Designing a minibinder for an anti-sigma factor antagonist

The target is an anti-sigma factor antagonist from the bacterial family Petrotogaceae, or possibly one domain of it.

Target sequence: MKKEIYGNSATIFLQGRIDITNSEELRDELNELAENGIKRIFIDMSKLDYIDSSGLGRILYFFMNYKKKGGSMELHNVRNENVKKVIEIVKLDKIIPVREYDVE

The site is mostly helical, taking in target residues from S53 to M64 and from V86 to I95, along with I20, E24, Y50 and D52. The binder is an 89-residue miniprotein.

Starting binder: MKNKSSSRKSKREILSLLNAIMLAILRAVIEFFIKDDDDDDGGESKEKARKNLEEAYKEYSEELKKKTDDPELVKEFRSSYRVGQEILQ

Co-folded model of the target and the binder:
């Protein structure tokens, strides 16, 4: 997973697939950012083609604890139609802000 | 020969069913957080969400056992339930 850190903000770039085989890596990356004092996390999904309940569960669990500690998180550029559908089915977009913007 | 190809497709279908079940559980959890945020009824709403998660787990566990005895699929289902429990802690 690629990440970029700017001050107390960070972006994690998801690509390909997130499932049970690698969802623990996503959890560990998010936890590391929080432990290092990052206060704003953006999860870029522009190149994400698939995510399942394990990946969504990791994001949700982290978000709930991170928000309690004063952190903020957003999902950016959800482009794949199947990824959009699973996010909407579980209503994750109702509790985590989702933003779309142009990506170079 | 469909049998060997069916076995792979059948495994994919079972994994798809497991994922759909776990997505339904995640939605149920999230809906309680949405309600809790709108209606500041705190601890009682959270306890109801935990009970609903437990009931969904029991119901879908029985459904999964009817479809497969594959221990890896059962392990994945339990792991997803544990994540749901941690979220509601």
């Amino acid at each position: 997973m690629k990440k970029e850190i700017y001050g107390n903000s960070a972006t994690i770039f998801l690509q390909g697939r997130i499932d049970i085989t690698n969802s623990e890596e996503l959890r560990d990356e998010l936890n590391e950012l929080a432990e290092n004092g990052i206060k704003r996390i953006f999860i870029d999904m522009s190149k994400l083609d698939y995510i399942d309940s394990s990946g969504l569960g990791r994001i949700l669990y982290f978000f709930m604890n991170y928000k309690k500690k004063g952190g903020s998180m957003e999902l950016h550029n959800v482009r794949n139609e199947n990824v959009k559908k699973v996010i909407e089915i579980v209503k994750l977009d109702k509790i985590i802000p989702v933003r779309e913007y142009d990506v170079e | 020969m469909k049998n060997k190809s069916s076995s792979r497709k059948s495994k994919r279908e079972i994994l798809s069913l497991l994922n759909a079940i776990m997505l339904a559980i995640l939605r149920a959890v999230i809906e309680f957080f949405i309600k809790d945020d709108d209606d500041d009824d705190g601890g009682e709403s959270k306890e109801k969400a935990r009970k609903n998660l437990e009931e969904a787990y029991k119901e879908y566990s029985e459904e999964l056992k009817k479809k497969t005895d594959d221990p890896e699929l059962v392990k994945e289902f339990r792991s997803s339930y544990r994540v749901g429990q941690e979220i509601l802690q």

All structures and binding effects here are computed predictions, not measurements. Each step makes one or more edits to the reference, meaning the best design so far. The first reference is the starting binder, which has no reliably predicted position on the target.

Q: After I30F, V83N and E86Y, is the binder predicted to bind more or less avidly?

A: Less avidly, it seems. The edits fall at position 30 in the binder's first helix and at 83 and 86 in its third. Neither design docks convincingly, so contacts cannot explain the drop.

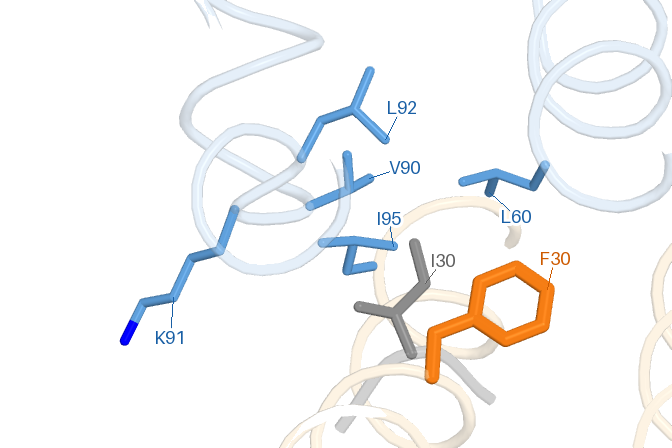
Binder edit I30F near target L60, V90, K91, L92 and I95, with the old side chain gray, the new one orange and target residues blue. The close-ups each come from a single predicted structure, whose polar contacts are dashed; the text follows the consensus of the predictions, so the two can differ.

Q: How do E62K and E86K change predicted binding?

A: They leave it about as it is. Reversing these charges, in the second and third helices, still yields no dependable complex. The reference stays.

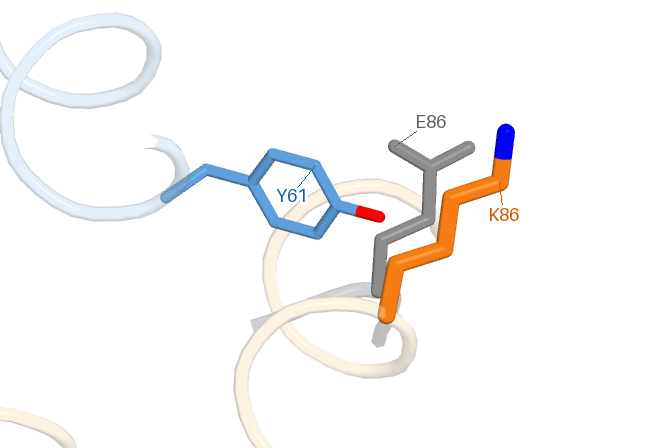
Binder edit E86K with target Y61.

Q: Is the K46Q variant predicted to bind worse than the reference?

A: No, they're comparable. The edit removes a positive charge from the second helix, but the binder's placement remains uncertain, and it is not kept.

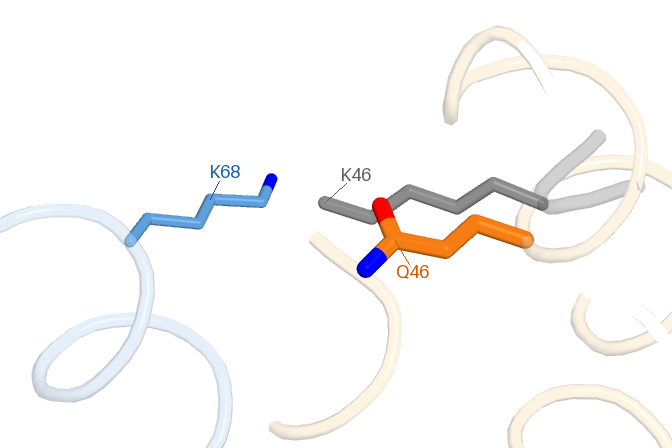
Binder edit K46Q with target K68, the old binder laid onto the new pose.

Q: What happens to predicted affinity when R27L, E31Q and F33D are introduced?

A: It falls. The first helix loses two charges and trades an aromatic ring for an acid. With no trustworthy complex before or after, the cause is unclear.

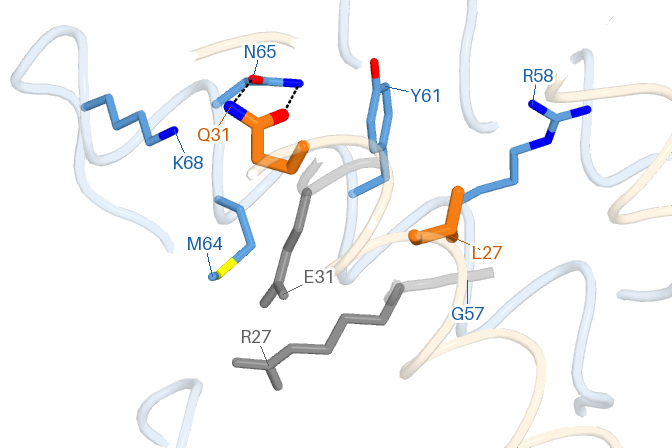
Binder edits R27L and E31Q with target G57, R58, Y61, M64, N65 and K68, the old binder laid onto the new pose.

Q: What's the predicted effect of N19H on binding?

A: Negative. An imidazole ring replaces a small amide in the first helix. Again there are no reliable contacts to interpret, and the starting binder remains the reference.

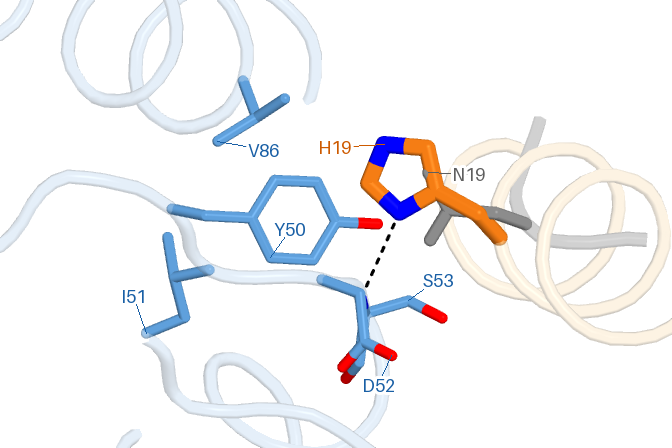
Binder edit N19H with target Y50, I51, D52, S53 and V86.

Q: What happens to modelled binding when the binder carries F33L and S80F?

A: It probably improves, and a credible complex now appears. L33, in the first helix, rests against target M64, while F80, in the third, lies over target G57. Glycine has no side chain, so it plausibly leaves room that a ring can cover better than serine can. Either edit or both may be responsible, and the pair becomes the new reference.

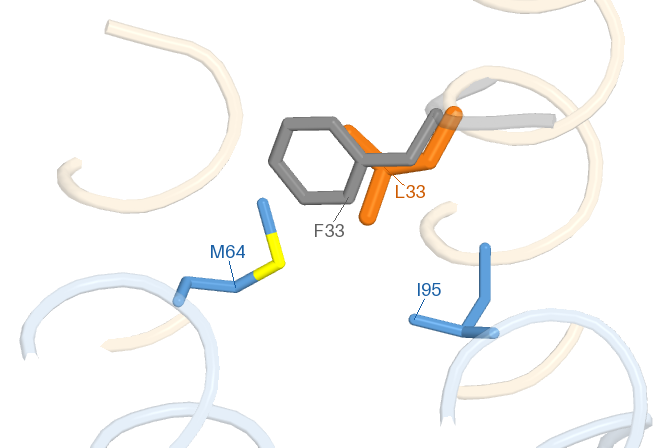
Binder edit F33L with target M64 and I95.

Q: After I30W and E31W, is the binder predicted to bind more or less avidly?

A: Far less avidly, it seems. In the reference, I30 nestles among target L60, V90, K91, L92 and I95, and E31 forms a salt bridge with target K91. With two tryptophans, the binder no longer docks convincingly. Crowding at position 30 and loss of the charge pair are both plausible causes.

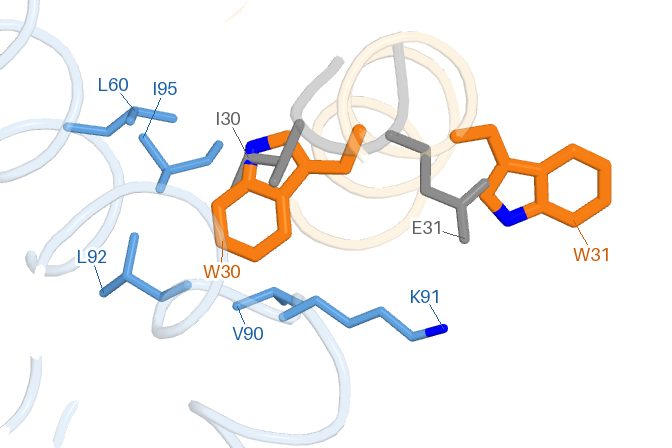
Binder edits I30W and E31W with target L60, V90, K91, L92 and I95.

Q: Briefly, how does V83L change predicted binding?

A: It boosts binding. Both valine and leucine lean on target Y61 from the third helix, but leucine's longer reach may fit the ring better. Binder E86 also gains a hydrogen bond to Y61, while binder I87 loses touch with target M64. V83L joins the reference.

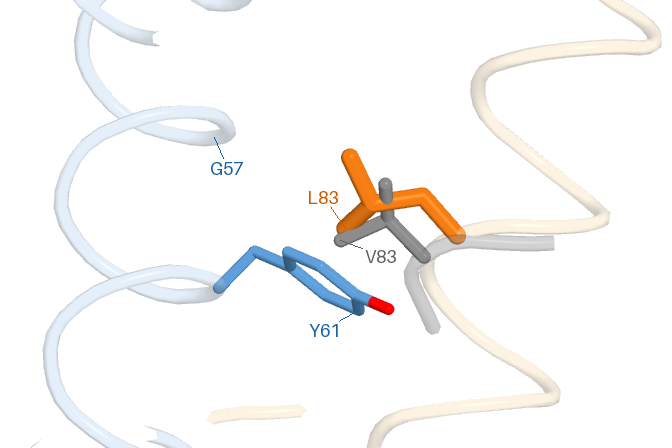
Binder edit V83L with target G57 and Y61.

Q: Is the A28F variant predicted to bind worse than the reference?

A: No, it's better. Neither residue at this first-helix position makes lasting contact with the target, although binder L83 now reaches target R58. The benefit may be indirect, perhaps through the way the binder's helices fit together, but the contacts do not establish that. A28F is carried forward.

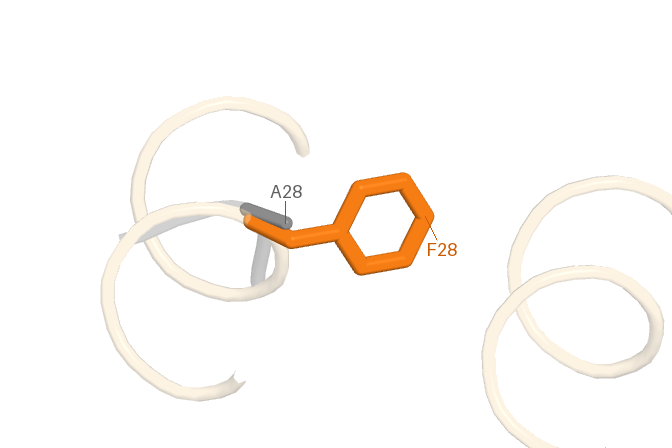
Binder edit A28F, with no target residue close enough to be drawn.

Q: What happens to predicted affinity when I30E is introduced?

A: It falls sharply. Isoleucine sits against target L60, V90, K91, L92 and I95, whereas glutamate leaves the binder without a dependable placement. Burying a carboxylate among mostly nonpolar side chains is costly, and the nearby K91 apparently cannot compensate. As a lone edit, this is direct evidence that position 30 matters.

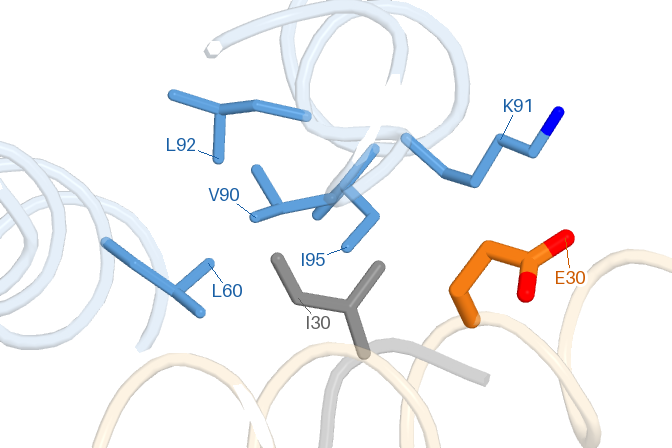
Binder edit I30E with target L60, V90, K91, L92 and I95.

Q: What's the predicted effect of N19H and L83Y on binding?

A: Negative, and strongly so. N19 hydrogen-bonds to target S53, including its backbone; H19 keeps those bonds and also presses against target D52 and S53. Y83 stays against target Y61 and exchanges leucine's nonpolar contact with target R58 for a hydrogen bond. Binder I87 regains target M64. These richer contacts do not explain the loss. N19H was also unfavorable alone, before the binder had a settled position, but L83Y may contribute too.

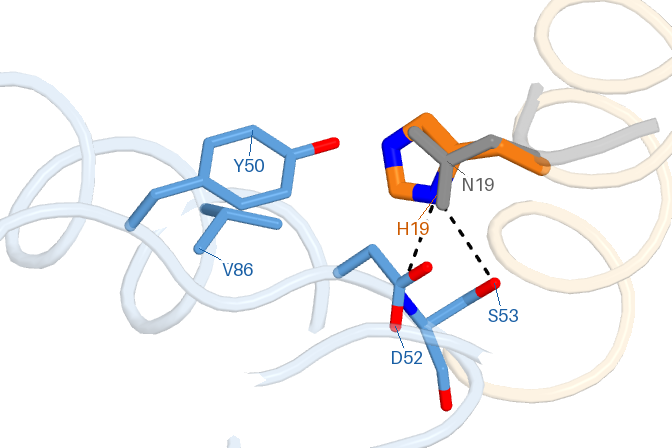
Binder edit N19H with target Y50, D52, S53 and V86.

Q: What happens to modelled binding when the binder carries R27K, D37M and E47K?

A: It probably improves. K27 keeps arginine's contact with target V90 but no longer holds a positive charge close to target K91, which may ease repulsion. At position 37, also in the first helix, methionine grazes target I95, where aspartate made no lasting contact. Position 47, in the second helix, stays off the target. Binder F80 settles over target G57 again, while binder M22, L23 and L26 each lose a contact. No edit can be credited alone, and all three enter the reference.

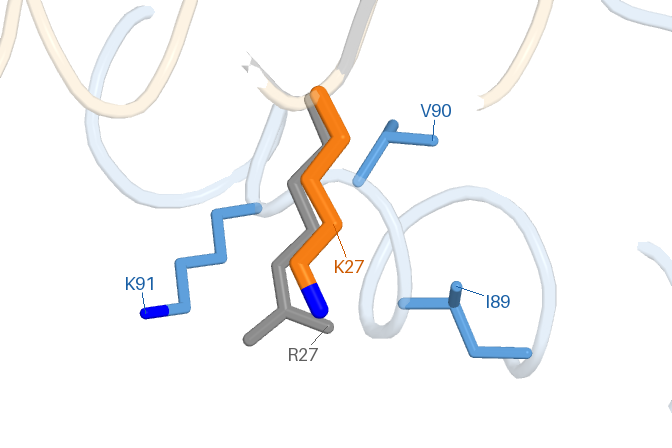
Binder edit R27K with target I89, V90 and K91.

Q: After K2N, I30V and E86K, is the binder predicted to bind more or less avidly?

A: Less avidly, it seems. Position 2, in a loop, stays clear of the target. The smaller V30 keeps target V90 and K91 but no longer reaches L60 or L92. K86 still lies against target Y61, without glutamate's hydrogen bond. Binder N19 also loses its bonds to target S53, though some new packing appears elsewhere. An underfilled patch and weaker polar anchoring could each play a part.

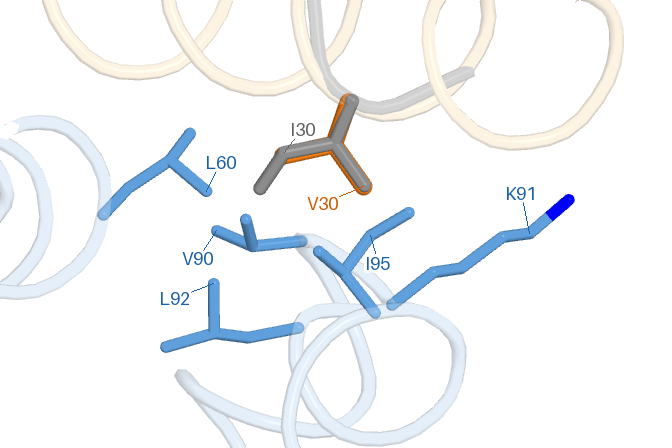
Binder edit I30V with target L60, V90, K91, L92 and I95.

Q: How do L18R and F32K change predicted binding?

A: They erode it severely. In the reference, L18 only brushes target I20, and F32 has no persistent partner on the target. With both first-helix residues turned positive, the binder's position becomes uncertain. They may help hold the binder in shape, since such slight target contact hardly explains the loss.

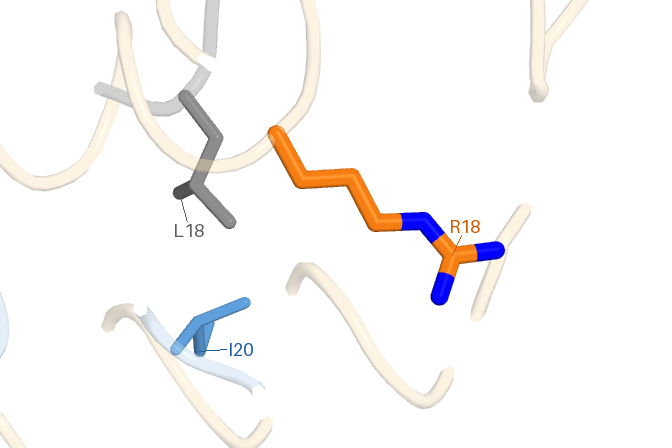
Binder edit L18R with target I20, the variant laid onto the earlier design's pose.

Q: Is the variant with L18R alone predicted to bind worse than the reference?

A: Yes, much worse, so this edit is enough to do heavy damage. Arginine gives up the light touch on target I20. Binder M22 and F80 slip off target S54 and G57, while I30 and L83 pick up target I95 and G57. The reshuffling suggests that leucine helps set the helices in place.

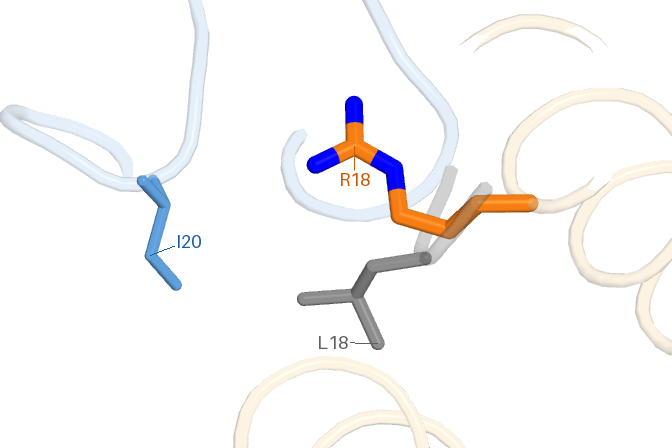
Binder edit L18R with target I20.

Q: What happens to predicted affinity when L18R and E55K are introduced?

A: It falls steeply, and no convincing complex remains. E55, in the second helix, has no regular target contact in the reference. Reversing its charge does not offset the replacement of L18 beside target I20.

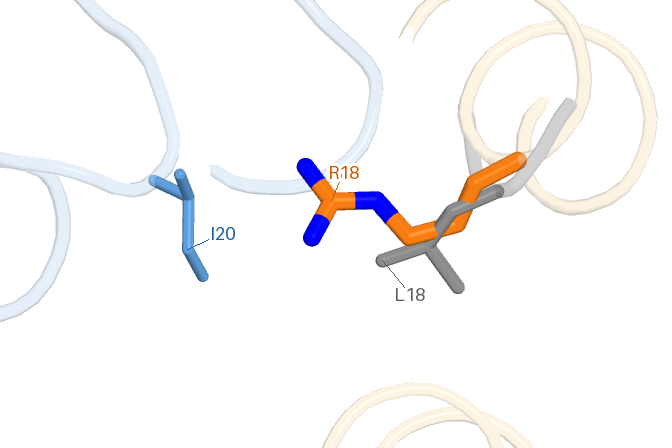
Binder edit L18R beside target I20.

Q: What's the predicted effect of M22Y on binding?

A: Negative, by a wide margin. M22 lies against target S54 from the first helix, and with tyrosine the binder loses its well-defined placement. A slender, flexible methionine may fit where a broad, rigid ring cannot.

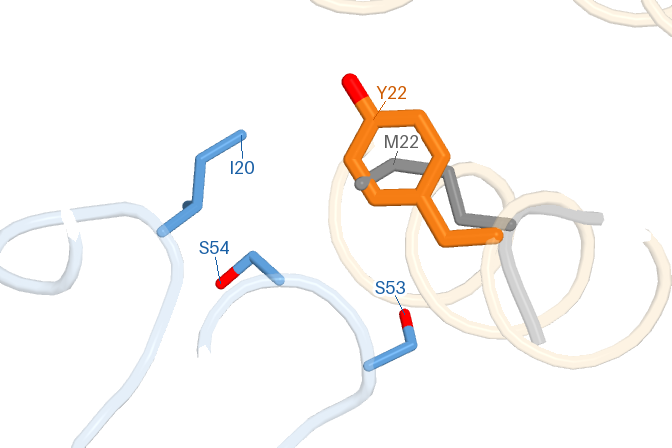
Binder edit M22Y with target I20, S53 and S54.

Q: What happens to modelled binding when the binder carries N19Q, M22R and E86K?

A: It probably deteriorates badly, with no reliable docking left. The edits alter three interactions: N19's hydrogen bonds to target S53, M22's contact with S54 and E86's hydrogen bond to Y61. A longer amide and two new positive charges may suit none of them, but their effects cannot be separated.

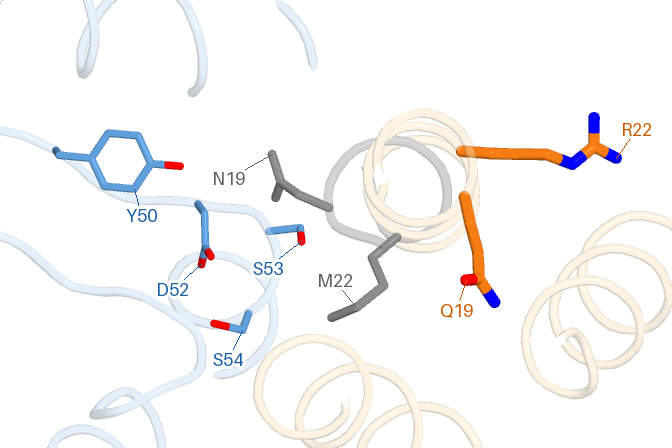
Binder edits M22R and N19Q with target Y50, D52, S53 and S54, the variant laid onto the earlier design's pose.

Q: After L23V, is the binder predicted to bind more or less avidly?

A: Far less avidly, it seems. Leucine sits firmly against target S53, whereas valine only skims S53, I89 and V90. Binder N19 loses its bond to the S53 backbone and F80 leaves target G57, despite new contacts elsewhere. The shorter side chain, which also favors helices less, may loosen the first helix's fit.

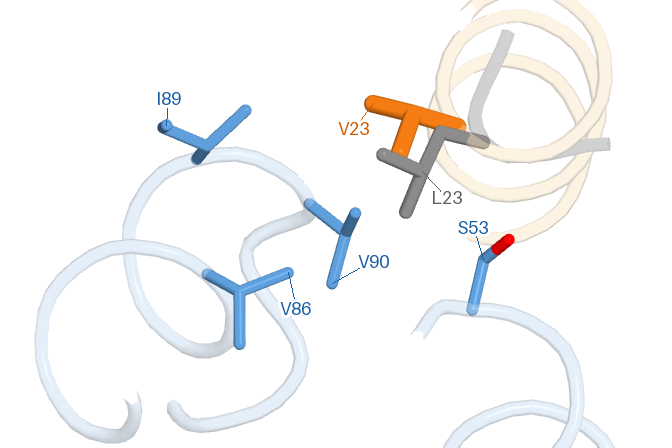
Binder edit L23V with target S53, V86, I89 and V90.

The best design is therefore the reference made by adding R27K, D37M and E47K to the earlier F33L, S80F, V83L and A28F. It is predicted to bind far better than the starting binder, with a confidently modelled interface.

Final binder: MKNKSSSRKSKREILSLLNAIMLAILKFVIEFLIKDMDDDDGGESKKKARKNLEEAYKEYSEELKKKTDDPELVKEFRSFYRLGQEILQ

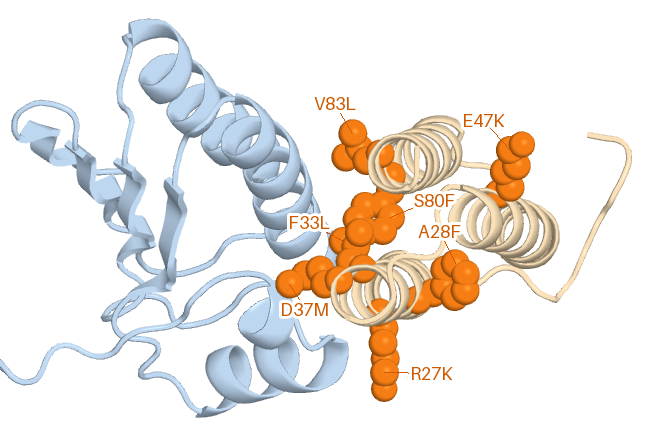
The final complex, with the target pale blue, the binder pale orange and side chains that differ from the start as orange spheres.

The predictions favor a binder that presents two largely nonpolar helical faces to this target. On the first helix, position 30 suits a medium aliphatic side chain, with isoleucine reaching target L60, V90, K91 and L92. Around it, binder L26 meets target L56 and V90, L33 meets L60 and M64, and I34 meets K91, K94 and I95. Near target S53 and S54, the preferred residues are the small amide N19, flexible M22 and full-length L23. Binder E31 pairs with target K91, while K27 lies against V90.

On the third helix, the predictions favor an aromatic F80 over target S53 and G57, aliphatic L83 and I87 against Y61, and E86 hydrogen-bonding to that tyrosine. Binder E76 touches target I20, though it sits near the like-charged E24. Hydrophobic L18 and F28 are worth keeping despite little or no target contact.

The predictions disfavor a charge at 30, arginine at 18, histidine at 19, tyrosine at 22 and valine at 23. Enlarging or shrinking residue 30 also looks unfavorable, though those changes appear only alongside other edits.